Client: What is the target, and where is the site?

Consultant: It is the growth inhibitor PemK from Actinomycetes, possibly just one domain. The site centers on an arginine-rich loop. Structures and outcomes here are all computed, with no experiment behind them.

Client: These are the sequences.

Target: MRGDVYRLRAPKDARGHEQSGSRYAVVVQSDDLPLSTWIVAPTSTGRRAASFRPEIEIGSGTTRVLVEQLTVIDPQQRLGEFVGRLSTSELQDVDTALRAVLALD

Starting 90-residue minibinder: MSDEEFREFARELIKRFSKKIEDEEDREIARNMLEFAGNNSKLLLDGLLFAVSEDVEELTEEEKQIIRERARKYGGLLENFAIQLGLLKS

Computed backbone of the complex, before any changes:
């Protein structure tokens, strides 16, 4: 579901320039599109704040959604446990960042 | 402050604070925002806020006022980000 947060697993073949070390993934695709691969934005506590990296509360802390690192993943390979769902305001912040990053203003 | 004066202010702050960015990719983003912006004052404000986002307390009150004026002028995402950083009140 759009706005759901999952634990993000390392890529099965962690070679090349693939991002590693992200703890979570936020689902951003439309709920009306039953795709076999999912469109997600990873999170990070180690990357600095940016206008395009909205903050969310997940687990026991604050993290940042790296909207500029939007990616397509296989959920069976890349997603672990469901950990929560974004609030309405957090999802609105992600939507605003998506529009900015994708020039959809 | 004139647009040209603001642009020089922003470029100087981006240069100064980008050196302190520990993450190599984020440091490159700050450098690219500086180099890509040219005379786009709005893009320079975005780069400035990005570069200072972990070091807002090192800014002087005069520097903060310059940033506040421009963040309010442009509104939207940049104003919201300045509020998030504690530079503006909602």
């Amino acid at each position: 579901m759009r706005g759901d947060v999952y634990r993000l697993r390392a890529p099965k073949d962690a070679r090349g320039h693939e991002q590693s070390g992200s703890r979570y993934a936020v689902v951003v695709q439309s709920d009306d599109l039953p795709l076999s691969t999912w469109i997600v934005a990873p999170t990070s506590t180690g990357r600095r704040a940016a206008s395009f990296r909205p903050e969310i509360e997940i687990g026991s802390g604050t993290t940042r959604v790296l909207v500029e690192q939007l990616t397509v993943i296989d959920p069976q390979q890349r997603l672990g446990e469901f950990v929560g769902r974004l609030s309405t305001s957090e999802l609105q912040d992600v939507d605003t960042a998506l529009r900015a990053v994708l020039a959809l203003d | 402050m004139s647009d040209e004066e603001f642009r020089e202010f922003a470029r100087e702050l981006i240069k100064r604070f980008s050196k302190k960015i520990e993450d190599e990719e984020d440091r490159e983003i700050a450098r690219n925002m500086l180099e890509f912006a040219g005379n786009n004052s709005k893009l320079l404000l975005d780069g400035l806020l990005f570069a200072v986002s972990e070091d807002v307390e090192e800014l002087t009150e005069e520097e903060k006022q310059i940033i506040r004026e421009r963040a309010r002028k442009y509104g939207g995402l940049l104003e919201n980000f300045a509020i998030q950083l504690g530079l503006l009140k909602s």

Consultant: The target's loop runs Arg47, Arg48, Ala49, Ala50, Ser51, Phe52, Arg53, with strand residue Glu55 and helical Asp93 and Thr96 nearby. Replacements are always in the binder, and each round is compared with the baseline, the best design so far.

Client: If we introduce D26E+S53A+F81L+Q84N, should we expect the binder to improve?

Consultant: Yes, improvement is expected, so this becomes the baseline. In the binder's second helix, Glu26 keeps the salt bridges to target Arg47 and Arg53 but loses a hydrogen bond to Arg48's backbone. Binder Ala53 gives up serine's hydrogen bonds and rests against target Arg48, while Leu81 and Asn84 keep their predecessors' partners. Elsewhere, binder Leu77 gains target Thr96 and Ala97, binder Asp23 loses Arg47, and binder Phe50 loses Phe52. No single replacement can take the credit.

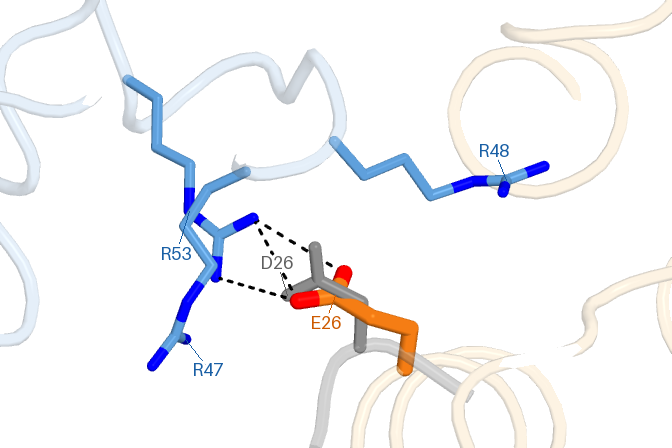
D26E beside target Arg47, Arg48 and Arg53, with the old side chain gray, the new one orange and target residues blue. These views use one predicted model apiece and draw its polar contacts as dashes; only those that persist from model to model count as bonds in the text.

Client: Does E35R+E57P+L77P make this a weaker binder?

Consultant: Not weaker; it is predicted to be stronger, and all three carry forward. In the binder's fifth helix, Pro77 keeps leucine's contact with target Thr96 but drops Ser51 and Ala97. Binder positions 35 and 57 have no steady target contact before or after, so the contacts don't explain the gain.

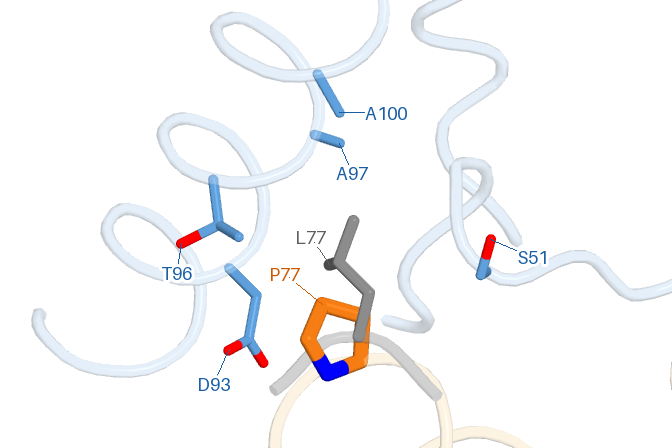
L77P with target Ser51, Asp93, Thr96 and Ala97.

Client: Is binding diminished in the I21W+E26K+L81N variant?

Consultant: Yes, greatly diminished in the prediction, which finds no reliable pose. Binder Lys26 puts positive charge where glutamate paired with target arginines. Bulky Trp21 replaces an isoleucine touching target Arg48, and polar Asn81 replaces a leucine covering target Ala49, Ala50 and Ser51. Any could contribute.

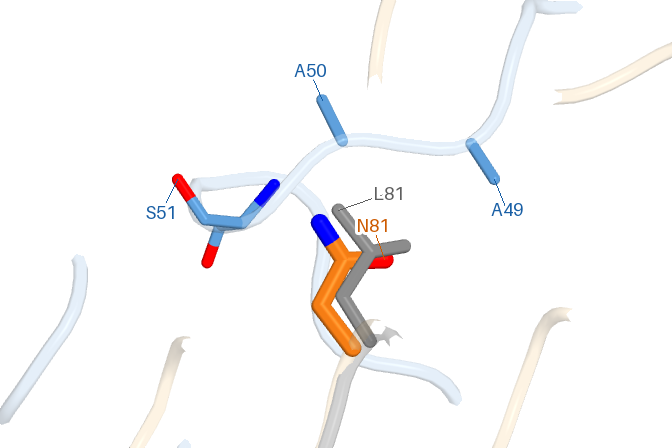
L81N overlaid on the baseline pose, with target Ala49, Ala50 and Ser51.

Client: Give me a call on I21E+I29D+F50V+L81W: keep, cut, or indifferent?

Consultant: Cut; predicted binding worsens sharply, leaving no convincing complex. Binder Phe50, in the third helix, lies against target Arg48 and Ala50, and valine probably fills that space poorly. Trp81 may crowd the loop, while binder positions 21 and 29 exchange hydrophobic side chains for charges.

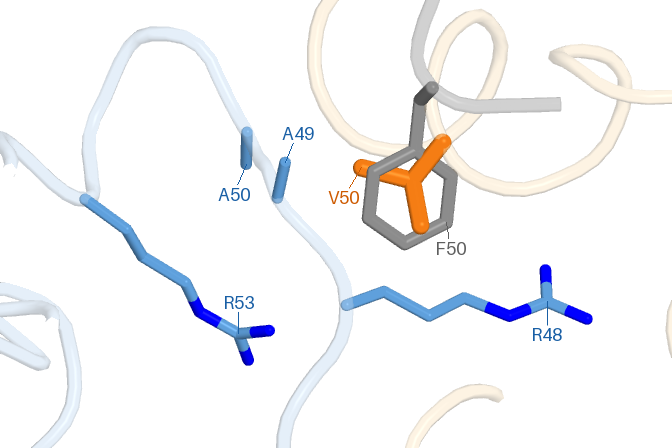
F50V with target Arg48, Ala49, Ala50 and Arg53.

Client: What does D46A+A53E+D55N do to binding?

Consultant: It weakens predicted binding severely, and the placement becomes uncertain. Binder Ala46 cannot make aspartate's side-chain hydrogen bond to target Ser51. Binder Glu53 may be too large where alanine met target Arg48, despite the complementary charge. Binder Asp55 only grazes that arginine in the baseline.

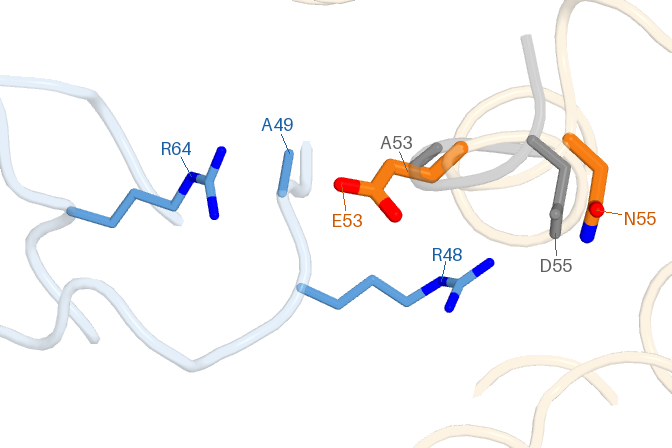
A53E and D55N with target Arg48, Ala49 and Arg64.

Client: Should we expect improvement from E26L+N80R+L81W?

Consultant: No, expect a steep decline, with no trustworthy pose. Binder Leu26 cannot form salt bridges to target Arg47 and Arg53, and Trp81 again adds bulk against the loop. Arg80 might have paired with target Asp93, which asparagine brushes, but no rescue appears.

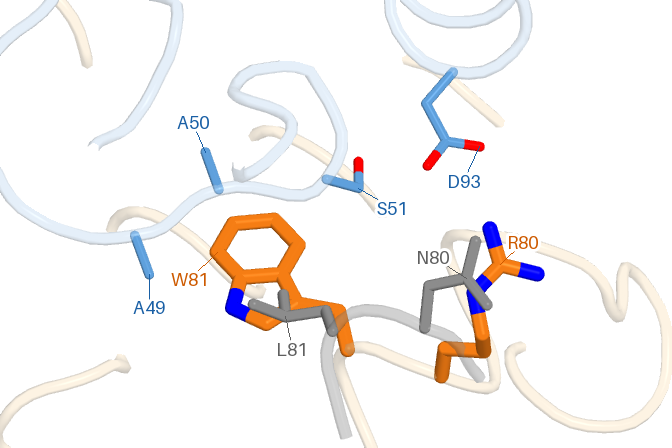
L81W and N80R with target Ala49, Ala50, Ser51 and Asp93.

Client: Would E25R+A51G+E54M make the binder weaker?

Consultant: Yes, far weaker as modelled, with no settled position on the target. Binder Glu25 and Glu54 form salt bridges to target Arg47 and Arg48 respectively, and neither new residue can. Glycine may also loosen the helix where binder Ala51's backbone hydrogen-bonds to Arg48.

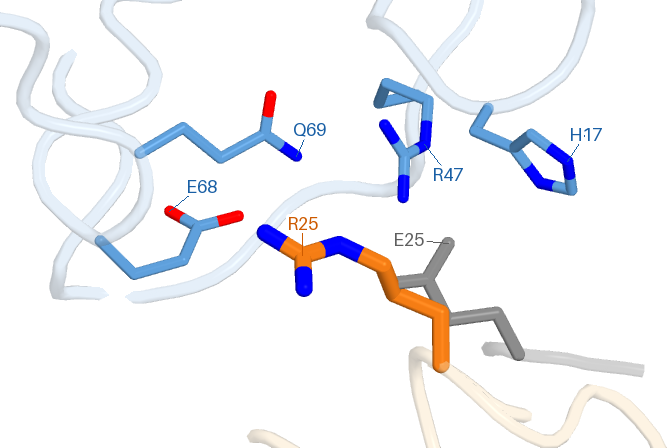
E25R with target His17, Arg47, Glu68 and Gln69.

Client: Does V52I+E54A+L78I diminish binding?

Consultant: Yes, predicted binding is diminished, though the pose survives. In the binder's loop, Ala54 loses glutamate's salt bridge and now only skims target Arg48, the likeliest cause. Binder Ile52 stays marginal to Arg48, and Ile78 loses leucine's faint contact with target Ser51.

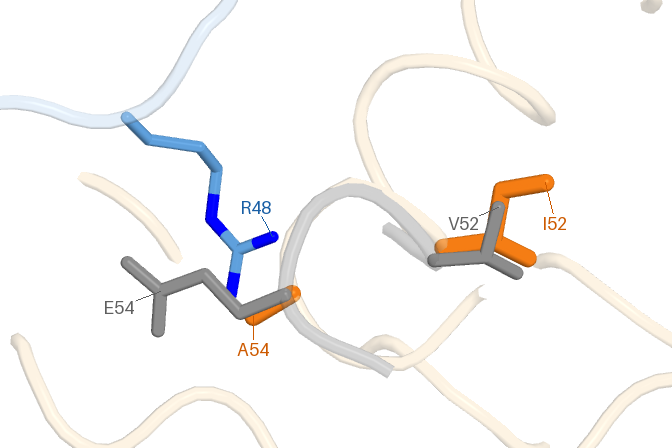
E54A and V52I with target Arg48.

Client: Keep, cut, or indifferent on F50Y+L81Q+N84Q+K89P?

Consultant: Cut; computed binding is much worse. Binder Tyr50 keeps phenylalanine's contacts, Gln84 still meets target Glu55, and position 89 stays uninvolved. Binder Gln81 loses target Ala49, hinting that this small, largely nonpolar patch prefers leucine, but the contacts hardly explain so large a drop.

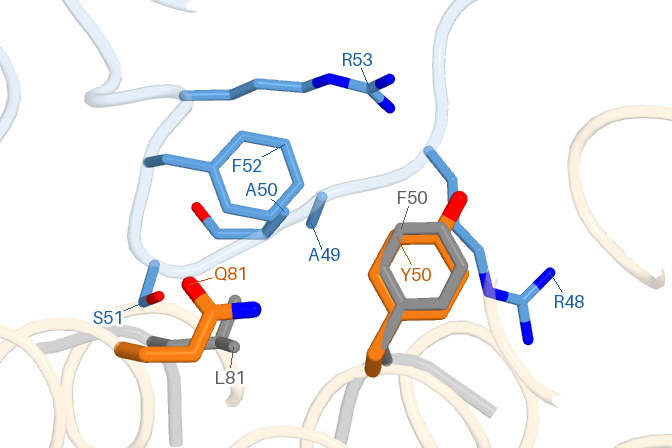
F50Y and L81Q along the target loop from Arg48 to Arg53.

Client: How does I21L+E26F+D46N+N84G affect binding?

Consultant: It is predicted to weaken binding greatly, and no dependable pose emerges. Binder Phe26 removes the charge facing target Arg47 and Arg53, and Asn46 may be a poorer partner for target Ser51. Gly84 has no side chain to offer target Glu55, while Leu21 reshapes a contact with Arg48.

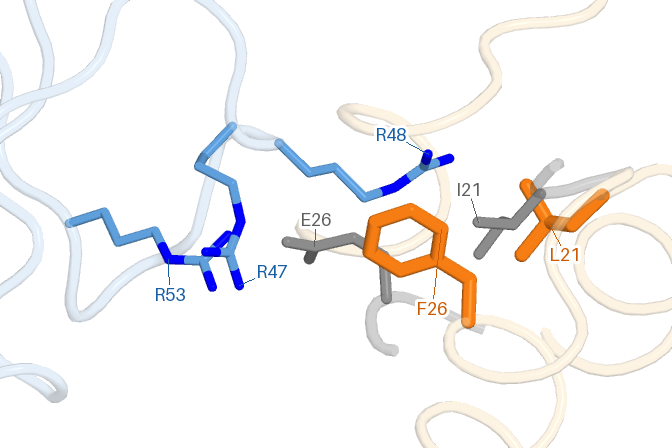
E26F and I21L overlaid on the baseline pose, with target Arg47, Arg48 and Arg53.

Client: If we introduce E25Y+E26Q+F50S+N84K, should the binder improve?

Consultant: No, expect a large decline and an unresolved complex. Both binder glutamates facing target Arg47 become neutral, and Ser50 removes the ring lying against target Arg48 and Ala50. Any attraction between binder Lys84 and target Glu55 seems insufficient to compensate.

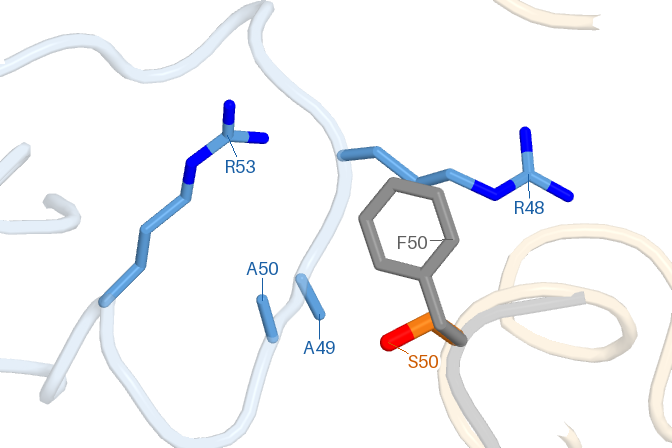
F50S overlaid on the baseline pose, with target Arg48, Ala49, Ala50 and Arg53.

Client: Might E26K+D46E+F50Y give a weaker binder?

Consultant: Yes, a much weaker one is predicted, without credible docking. Binder Lys26 probably repels the target arginines that glutamate attracted. Glu46 keeps its charge but may overreach target Ser51. Binder Tyr50 appears in another large loss, though again with other replacements.

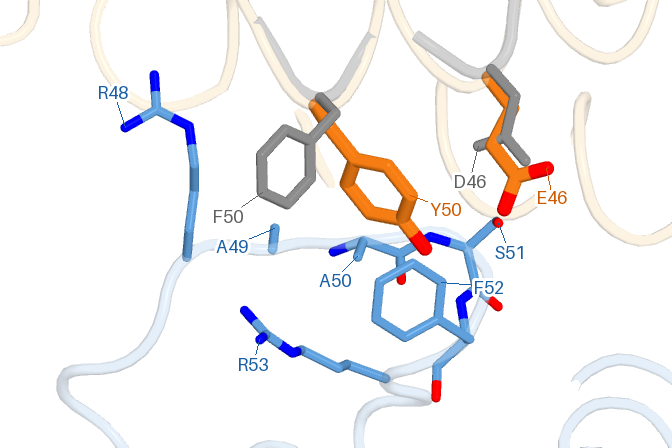
F50Y and D46E overlaid on the baseline pose, with the target loop from Arg48 to Arg53.

Client: Is binding diminished with E54L+P77R+N80H?

Consultant: Yes, heavily in the model, and the pose is doubtful. Binder Leu54 forfeits the salt bridge to target Arg48. Arg77 puts a long, charged side chain where compact proline met target Thr96, and His80 alters a marginal contact with target Asp93.

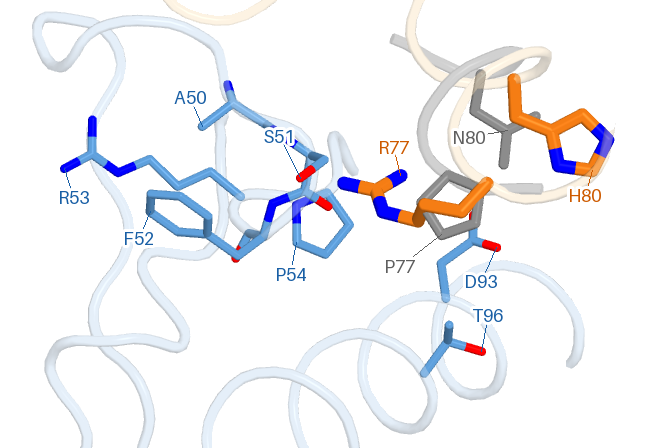
P77R and N80H overlaid on the baseline pose, with target Ser51, Phe52, Asp93 and Thr96.

Client: What is your call on F17Y+E28R+F36N+L85I?

Consultant: Keep; predicted binding improves, making this the baseline. Binder positions 17, 28 and 36 have no steady target contact in either form, and Ile85 only brushes target Ala49, as leucine did. An effect on the binder's own fold is possible, but the contacts give no explanation.

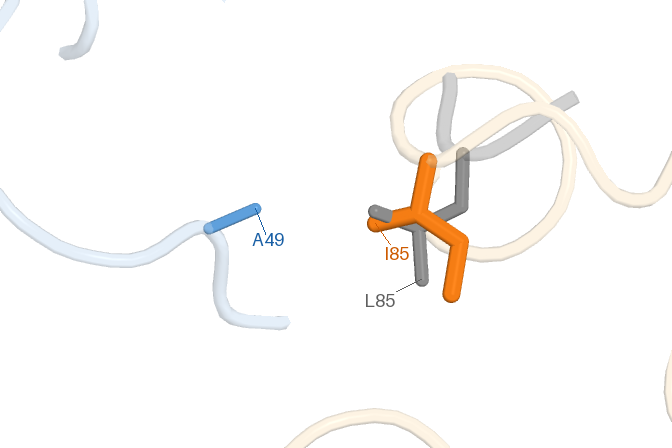
L85I with target Ala49.

Client: What does E25A+D46S+L81E do?

Consultant: It weakens modelled binding drastically, leaving the placement unreliable. Binder Ala25 cannot pair with target Arg47, and Ser46 may be too short to reach target Ser51. Glu81 brings a charge against target Ala49 and Ala50, which offer nothing to balance it.

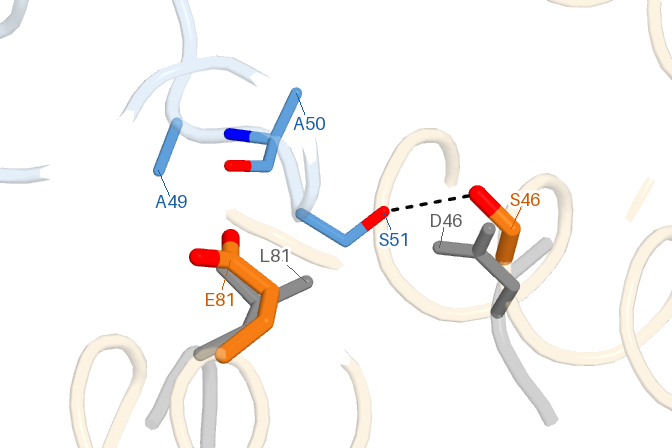
L81E and D46S with target Ala49, Ala50 and Ser51.

Client: Should we expect E25Q+D46H+A51L+E54D to improve the binder?

Consultant: No, expect a major decline, with no clear pose. Binder Gln25 lacks the charge for target Arg47, and His46 changes target Ser51's hydrogen-bond partner. Binder Leu51 may crowd target Arg48, while the shorter Asp54 may struggle to reach it.

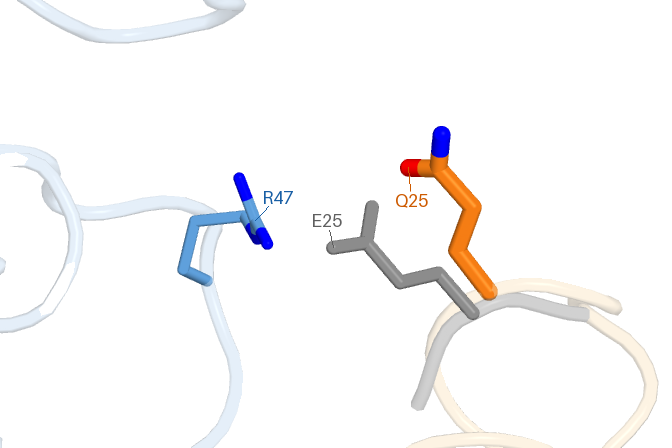
E25Q overlaid on the baseline pose, with target Arg47.

Client: Which design comes out best?

Consultant: The one combining D26E+S53A+F81L+Q84N, E35R+E57P+L77P and F17Y+E28R+F36N+L85I. It is predicted to bind far better than the start, with a confidently modelled interface.

Final sequence: MSDEEFREFARELIKRYSKKIEDEEERRIARNMLRNAGNNSKLLLDGLLFAVAEDVPELTEEEKQIIRERARKYGGPLENLAINIGLLKS

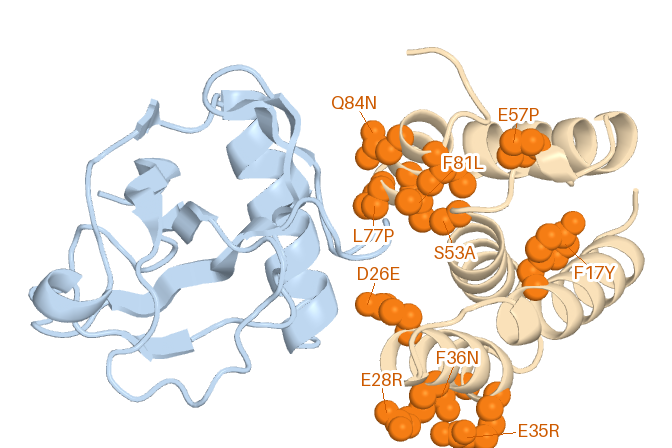
The whole final complex, with the target pale blue, the binder pale orange and side chains that differ from the start as orange spheres.

Client: So what does this target want from a binder?

Consultant: The predictions favor acidic side chains around the target's arginines: binder Glu25 for Arg47, Glu26 for Arg47 and Arg53, and Glu54 for Arg48. Target Arg48 is the hub, also lying against binder Ile21 and Phe50 and hydrogen-bonding to the backbone of binder Phe50 and Ala51.

Further along, they favor binder Asp46 as target Ser51's hydrogen-bond partner and a medium hydrophobic residue, Leu81, over target Ala49, Ala50 and Ser51. At the edge, binder Pro77 meets target Thr96 and binder Asn84 meets target Glu55.

Avoid neutralizing or reversing the binder's interface acids, replacing its Phe50, or putting polar, charged or very bulky residues at position 81. Because replacements always come in groups, each single-position preference remains an inference.